Scientist: The target is a Burkholderiaceae protein containing a class I aminoacyl-tRNA synthetase anticodon-binding domain, and our sequence may be just one domain of it. The binder is a 78-residue minibinder.

Target: MTTMKITTADHEAAFVQSALDSLHRDHKLAEAIALTFGKCESAADVIDLIFPLITKKRRVDYVLMYSIVSNPRTLLQFLRAADSRLSQAVAWAPASVDASLRAAAAAADLGWDRAQRVLKCCVLFSDSPLEIVASIAFLGRHETASRLRSAAHNVELSHLVN

Starting binder: SQEELKKILKAIKEGSEKYPNDPEKFHEYVKKKVEEISKDGKISAKKVLAIASLLYAVYNGLDPDEVLEELKELLKKS

Folding the sequences together gives this model.
């Protein structure tokens, strides 16, 4: 039945939300599932996309991150600005997160496309197909700050040693 | 299927027990097992909901067997 098989993002989201409302479960899980819509081809893909949203921080792919922005001073400036602006965000919602992160990218003279990929490395631990602003909104202030600060610390240590 | 979901839940529980402090190994273990259990070339919204719910339950210390039974009931309705 078409109501059981979601073929568009809107239908999939409505089905998942209705199912989770029936279960009286945490709406945060519904948000996580919605982030994966249209991005999964297999059960293994579900695992890949959901894990970084629910597990503790993991090792950042610094090889990938430096391939996006080779200058560690630019990376550190961006990550520090991102942490600072997100800490000051009035509401933890996609629009506020988006505005804060775009401002941080501008402050570091970093193009938004590159900024998003750097954030994926730090926060999703890969070049994930998930939308980064929505993923950060899902993770919340504390977890996002933890992941950004860990990445910034490691970039700083590498810079000081070199 | 219900048997597939049971196998997936078992794999998630096993991964969490084997690698309680190593999220990368936990992730890799579960991914490998799920690939073996589910060989479908395409995934449905129902399967996404089920897998994500079971993973979330195990990781957050909820009762995943209770979640599995609720999922079975919910997925029958449509």
């Amino acid at each position: 039945m078409t109501t059981m098989k979601i073929t568009t993002a809107d239908h999939e989201a409505a089905f998942v939300q209705s199912a989770l409302d029936s279960l009286h479960r945490d709406h945060k899980l519904a948000e996580a599932i919605a982030l994966t819509f249209g991005k999964c081809e297999s059960a293994a893909d579900v695992i890949d996309l959901i894990f970084p949203l629910i597990t503790k921080k993991r090792r950042v792919d610094y090889v990938l991150m430096y391939s996006i922005v080779s200058n560690p001073r630019t990376l550190l400036q961006f990550l520090r600005a991102a942490d600072s602006r997100l800490s000051q965000a009035v509401a933890w919602a996609p629009a506020s997160v988006d505005a804060s992160l775009r401002a941080a990218a501008a402050a570091a003279d970093l193009g938004w496309d590159r900024a998003q990929r750097v954030l994926k490395c730090c926060v999703l631990f890969s070049d994930s197909p998930l939308e980064i602003v929505a993923s950060i909104a899902f993770l919340g202030r504390h977890e996002t700050a933890s992941r950004l600060r860990s990445a910034a610390h490691n970039v700083e240590l590498s810079h000081l040693v070199n | 299927s219900q048997e597939e979901l049971k196998k997936i839940l078992k794999a998630i529980k096993e991964g969490s027990e084997k690698y309680p402090n190593d999220p990368e190994k936990f992730h890799e273990y579960v991914k490998k097992k799920v690939e073996e259990i589910s060989k479908d070339g395409k995934i449905s919204a129902k399967k996404v909901l089920a897998i994500a719910s079971l993973l979330y339950a195990v990781y957050n210390g909820l009762d995943p067997d209770e979640v599995l039974e609720e999922l079975k009931e919910l997925l029958k309705k449509s």

What is the site like?

Colleague: It is largely helical, with a hydrophobic surface that includes the target's Phe15, Leu29, Ile47, Ile50, Phe51 and Ile54, and charged residues such as Arg25, Asp48 and Arg58. The binder meets it mainly with helices 2 and 3. All the structures and outcomes here are computed, and none is measured.

Scientist: What happens with Leu55→Pro and Tyr56→Ile, in the binder's helix 3?

Colleague: The calculation strongly disfavors this variant. In the parent, our best design so far, Leu55 rests against the target's Ile50, Phe51 and Ile54, while Tyr56 touches Leu29 and hydrogen-bonds to Asp26. The variant has no reliable pose. Proline probably disrupts the helix and isoleucine cannot make that hydrogen bond, but their effects aren't separable.

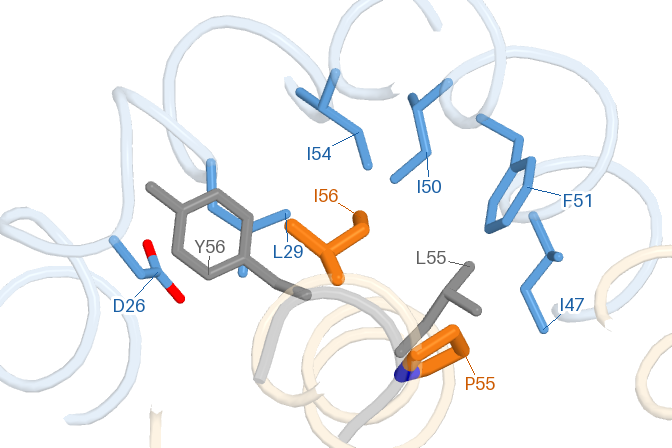
Tyr56→Ile and Leu55→Pro near the target's Asp26, Leu29, Ile50 and Phe51, with old side chains gray, new ones orange and target residues blue. Throughout, dashed lines are the polar contacts of just the one model drawn; only those that persist from model to model count as bonds in the text.

Scientist: How about Phe26→Leu in helix 2, with Ile43→Val in the following loop?

Colleague: That pair is expected to hurt. Phe26 lies against the target's Phe51, whereas leucine finds no lasting contact. Ile43 spans the target's Cys40 through Ala43, plus Val46; valine retains only Cys40 and Ser42. Both side chains shrink, so reduced packing is a plausible cause.

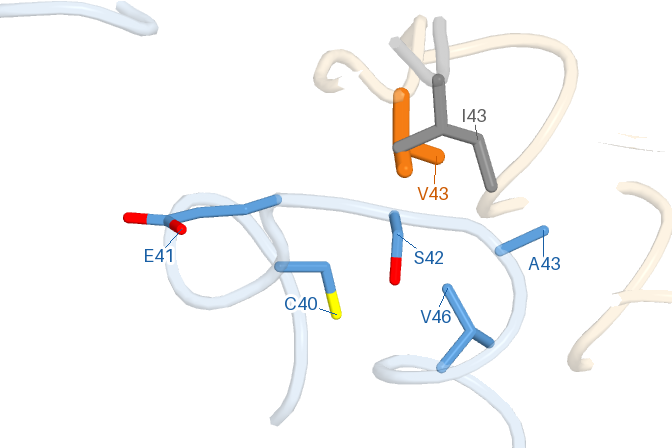
Ile43→Val beside the target's Cys40, Glu41, Ser42, Ala43 and Val46.

Scientist: And His27→Lys in helix 2, with Leu74→Phe in helix 4?

Colleague: This variant is computed to be unfavorable. His27 hydrogen-bonds to both Asp48 and Arg58 of the target. Lysine forms a salt bridge with Asp48 but brings a positive charge near Arg58, which may be costly, and the binder's Glu24 loses its bonds to the target's Arg59. Position 74 also trades the target's Ala19 and Leu23 for His11 and Phe15.

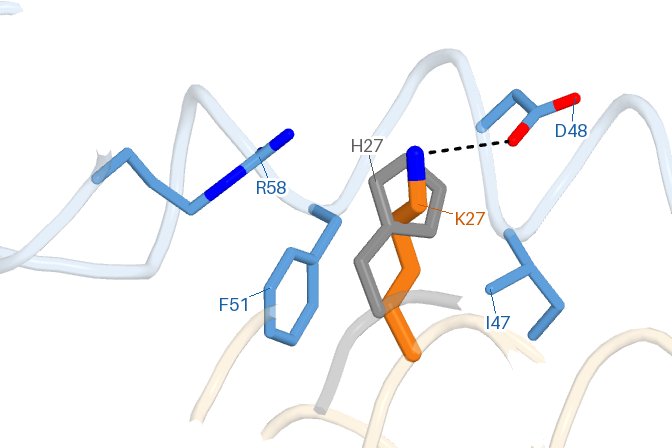
His27→Lys among the target's Ile47, Asp48, Phe51 and Arg58.

Scientist: What do Val67→Tyr and Glu70→Arg do in helix 4?

Colleague: The calculation shows little difference, so the parent stays. Glu70 gives up a salt bridge with the target's Arg25 and packing against Leu23, and arginine only grazes that region. Position 67 makes marginal contact before and after. The salt bridge seems dispensable here, perhaps because it lies at the rim.

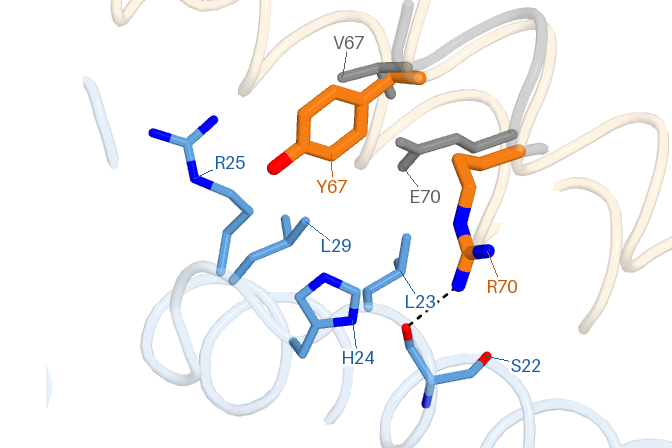
Glu70→Arg and Val67→Tyr near the target's Ser22, Leu23, Arg25 and Leu29.

Scientist: Suppose we combine His27→Glu with Ala52→Phe in helix 3.

Colleague: That is expected to hurt badly, and no dependable pose emerges. The parent's Ala52 fits against the target's Ile33 and Ile50, where a phenyl ring may lack room. Glutamate at 27 would put a negative charge beside the target's Asp48. Either could be responsible.

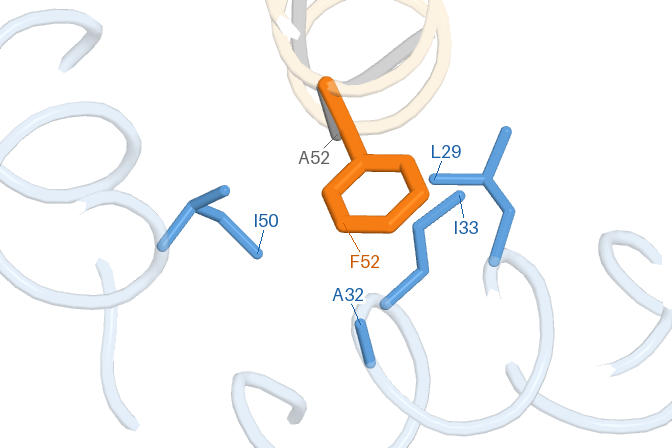
Ala52→Phe, with the variant overlaid on the parent's pose, by the target's Leu29, Ala32, Ile33 and Ile50.

Scientist: What about Ala45→Ile in helix 3 and Leu62→Glu in the loop after it?

Colleague: The calculation favors this variant, which becomes the parent. Ala45 touches only the target's Glu12, while isoleucine also reaches Phe15, Val16 and Phe37, apparently filling spare hydrophobic space. Leu62 has no persistent partner, but glutamate forms a salt bridge with the target's Arg25. Both are sensible gains, and they share the credit.

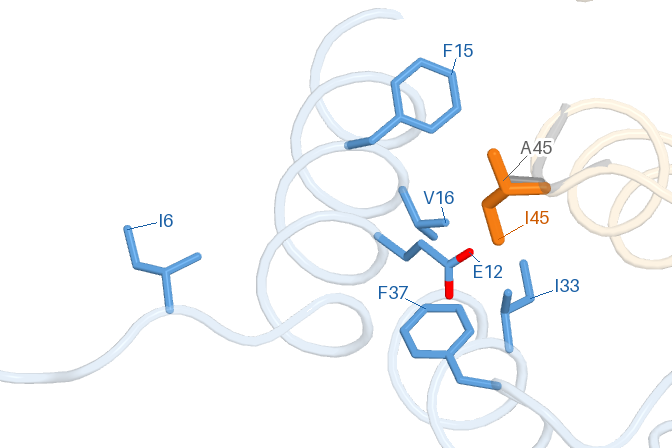
Ala45→Ile among the target's Glu12, Phe15, Val16 and Phe37.

Scientist: From there, what of Ile12→Leu in helix 1 and Ser53→Thr in helix 3?

Colleague: These are computed to be favorable, and both carry forward into the new parent. Ser53 only skims the target's Leu20 and Leu29, whereas threonine, with its extra methyl, packs against Leu29. The binder's Leu49 and Leu55 also gain contacts with the target's Phe15 and Ile47, respectively. Position 12 stays off the interface, so contacts can't explain any part it plays.

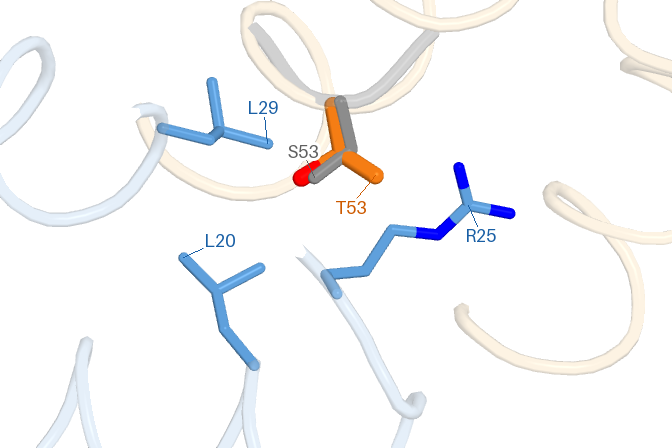
Ser53→Thr near the target's Leu20, Arg25 and Leu29.

Scientist: How do Tyr59→Met, in helix 3, and Glu70→Met fare?

Colleague: They are computed to be about neutral and aren't kept. Met59 preserves the tyrosine's packing against the target's Phe51, Ile54 and Thr55, without its hydrogen bond to Thr55. Met70 touches the target's Leu23, as glutamate does. Packing may matter more than polar groups at these positions.

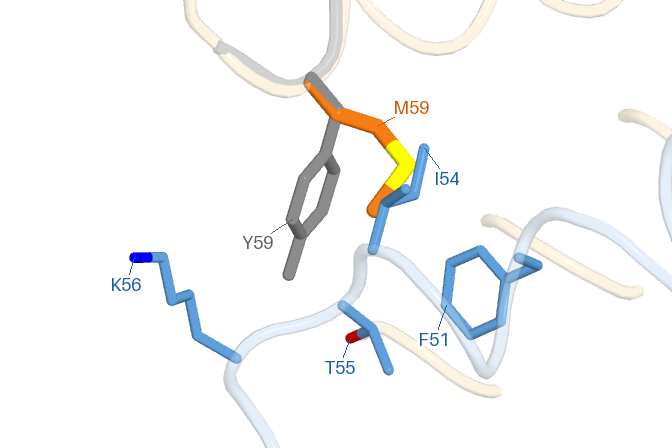
Tyr59→Met against the target's Phe51, Ile54, Thr55 and Lys56.

Scientist: And Tyr59→Leu with Leu74→Trp?

Colleague: The calculation again sees roughly a tie, leaving the parent in place. Leu59 holds the target's Phe51 and Ile54 but lets go of Thr55. Trp74 adds the target's Phe15 to Ala19 and Leu23, while the binder's Glu70 and Leu71 lose Leu23. The larger ring seems to redistribute contacts with no net gain.

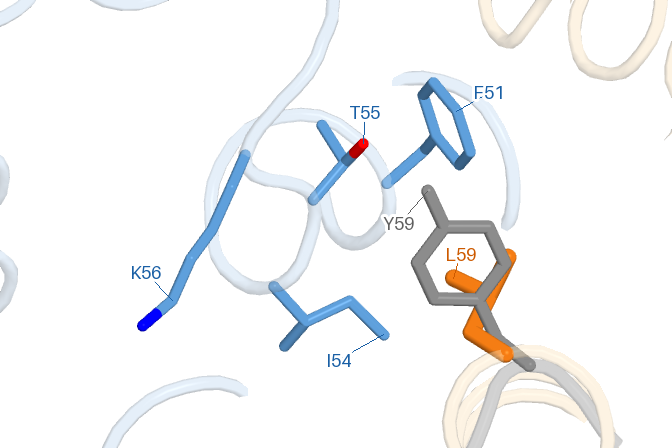
Tyr59→Leu beside the target's Phe51, Ile54, Thr55 and Lys56.

Scientist: What comes of Lys31→Gln in helix 2, together with Ile45→Lys?

Colleague: They are heavily disfavored by the calculation. The pose shifts, and neither new residue holds a stable contact. Glutamine forfeits Lys31's salt bridge with the target's Asp48, and lysine puts a charge where Ile45 meets the target's Phe15, Val16 and Phe37. The binder plausibly loses two anchors at once.

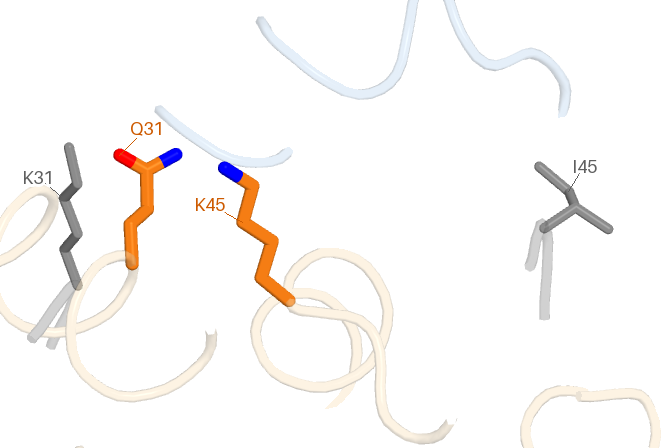
Ile45→Lys and Lys31→Gln, with the parent overlaid on the new pose and no target residue near enough to draw.

Scientist: What if Leu55→Pro is paired with Leu74→Met?

Colleague: The result is computed to be very unfavorable, with no trustworthy pose. This parent's Leu55 contacts the target's Ile47, Ile50, Phe51 and Ile54, and Leu74 contacts Ala19 and Leu23. Methionine is a mild substitution, so I suspect proline, which removes a backbone hydrogen-bond donor from the central helix.

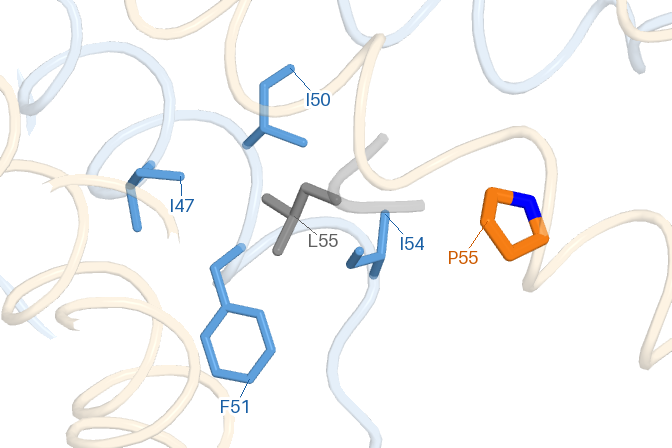
Leu55→Pro, with the variant overlaid on the parent's pose, facing the target's Ile47, Ile50, Phe51 and Ile54.

Scientist: How about Glu62→Gln and Val67→Thr?

Colleague: These are expected neither to help nor to hurt, and aren't adopted. Gln62 loses the salt bridge and only brushes the target's Arg25. However, Thr67 hydrogen-bonds to that arginine, which valine scarcely reaches, and the binder's Glu70 forms a salt bridge with it. Arg25 appears to accept alternative partners.

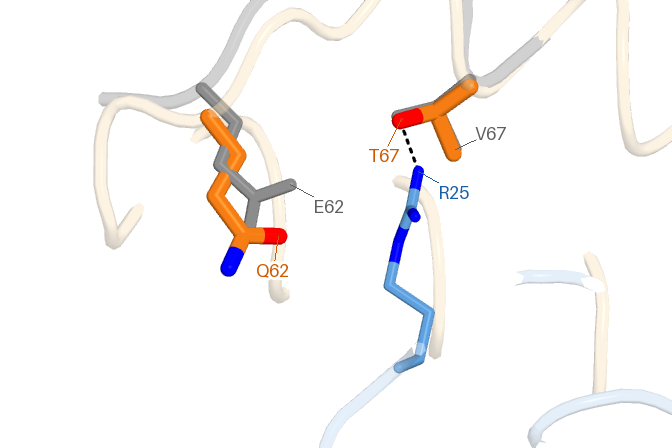
Glu62→Gln and Val67→Thr around the target's Arg25.

Scientist: And Val34→Pro in helix 2, with Leu55→Ile?

Colleague: The calculation disfavors them by a wide margin and gives no convincing pose. In the parent, Val34 sits against the target's Ala43, Ala44 and Ile47. Proline likely distorts that helix, and isoleucine's branch near the backbone may fit Leu55's hydrophobic patch poorly.

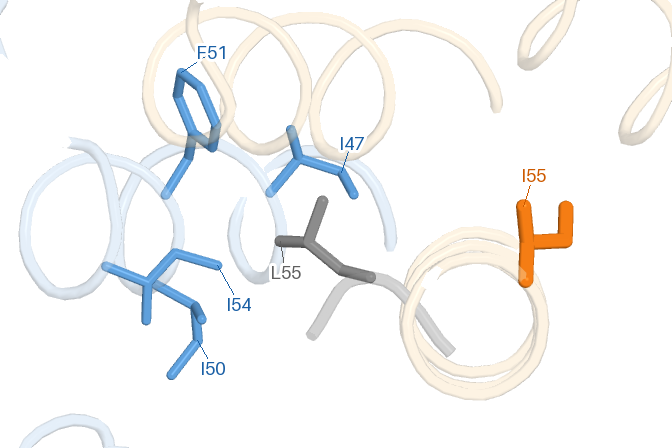
Leu55→Ile, with the variant overlaid on the parent's pose, by the target's Ile47, Ile50, Phe51 and Ile54.

Scientist: What does Leu55→Ile do alongside Ile43→Tyr?

Colleague: That combination is expected to hurt a great deal. Ile55 keeps the target's Ile47 and Phe51 but loses Ile50 and Ile54. Of Ile43's partners, the target's Cys40 through Ala43, tyrosine retains only Glu41. Both remain largely hydrophobic, which suggests that shape matters, though neither mutation is isolated.

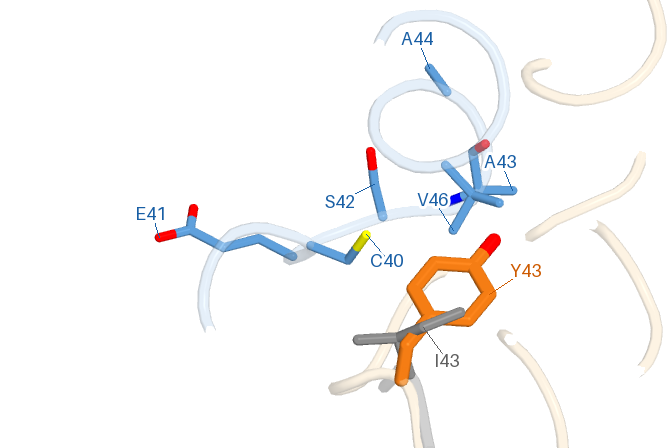
Ile43→Tyr beside the target's Cys40, Glu41, Ser42 and Ala43.

Scientist: What about Val34→Ala with Val67→Ile?

Colleague: The computed outcome is essentially unchanged, so the parent stands. Ala34 still meets the target's Ala43 and Ala44 but no longer Ile47, while the longer Ile67 now leans on the target's Arg25. Either both changes are minor or they offset each other.

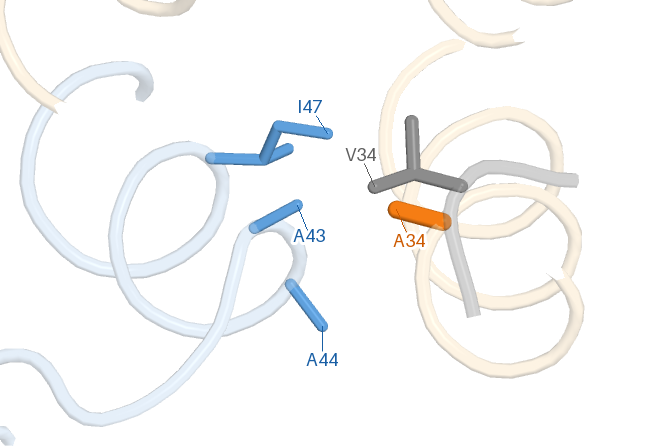
Val34→Ala near the target's Ala43, Ala44 and Ile47.

Scientist: And Lys31→Arg with Ile45→Val?

Colleague: Neither this variant nor the parent is clearly favored by the calculation, and the parent remains. Arg31 preserves the salt bridge with the target's Asp48 and adds contact with Ala44. Val45 keeps the target's Glu12 and Phe15 but loses Val16 and Phe37. Retaining the charge at 31 and hydrophobic character at 45 may be enough.

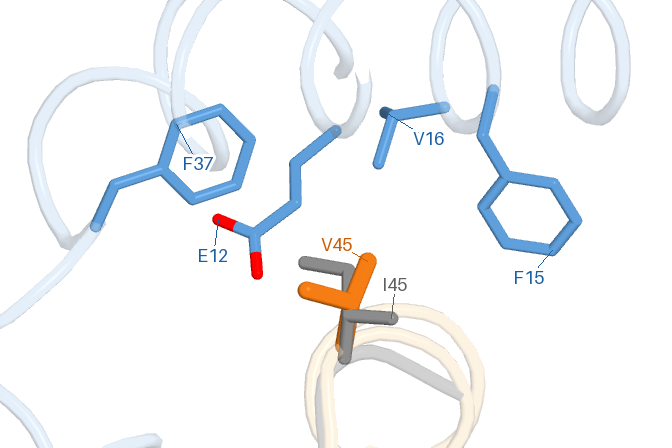
Ile45→Val by the target's Glu12, Phe15, Val16 and Phe37.

Scientist: How do Pro23→Phe in helix 2 and Ser38→Leu in the following loop turn out?

Colleague: They are computed to be strongly unfavorable. Phe23 keeps the target's Phe51 but exchanges Arg58 for Lys57, and Leu38 presses on the target's Ala43, which serine hardly reaches. The binder's Glu24, Val34 and Ile43 each lose an interaction. Added bulk may unsettle the fit, but these modest contact changes don't fully explain so large a drop.

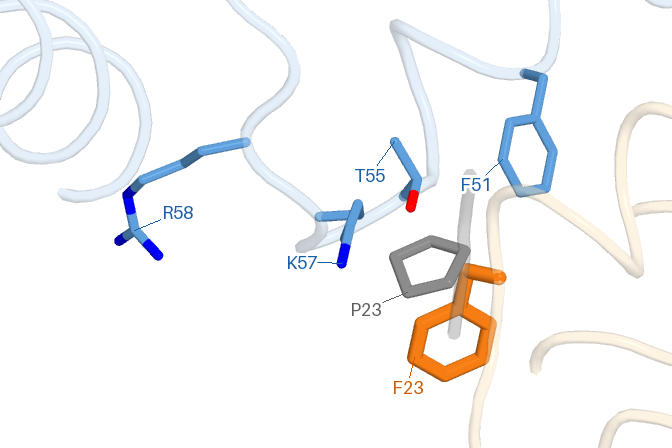
Pro23→Phe near the target's Phe51, Thr55, Lys57 and Arg58.

Scientist: Which design is best overall?

Colleague: The one carrying Ile12→Leu, Ala45→Ile, Ser53→Thr and Leu62→Glu. The calculation strongly favors it over the start, and its interface is predicted with confidence.

Its sequence is: SQEELKKILKALKEGSEKYPNDPEKFHEYVKKKVEEISKDGKISIKKVLAIATLLYAVYNGEDPDEVLEELKELLKKS

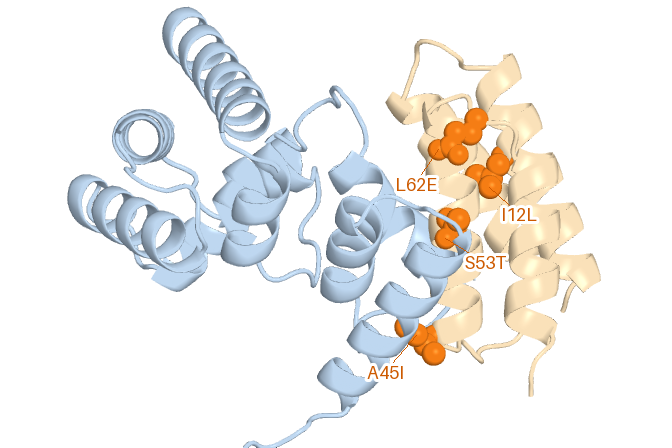
The final complex, with the target pale blue, the binder pale orange and side chains that differ from the start as orange spheres.

Scientist: So what does this target want from a binder?

Colleague: Since the mutations come in pairs, individual preferences are inferences. The predictions favor an intact helix 3 with closely fitting side chains: leucine at 55 against the target's Ile47, Ile50, Phe51 and Ile54, a small residue at 52, threonine at 53, and isoleucine or valine at 45 by the target's Phe15. They also favor keeping Phe26 against the target's Phe51 and Ile43 against its Cys40 loop.

For polar contacts, they favor histidine at 27 between the target's Asp48 and Arg58, lysine or arginine at 31 for Asp48, and a partner for the target's Arg25, such as Glu62. Position 59 accepts several sizable hydrophobic residues, and 67 and 70 are permissive. The things to avoid are new prolines within the interface helices, a charge at 27 or 45, isoleucine at 55, and extra bulk at 23, 38, 43 or 52.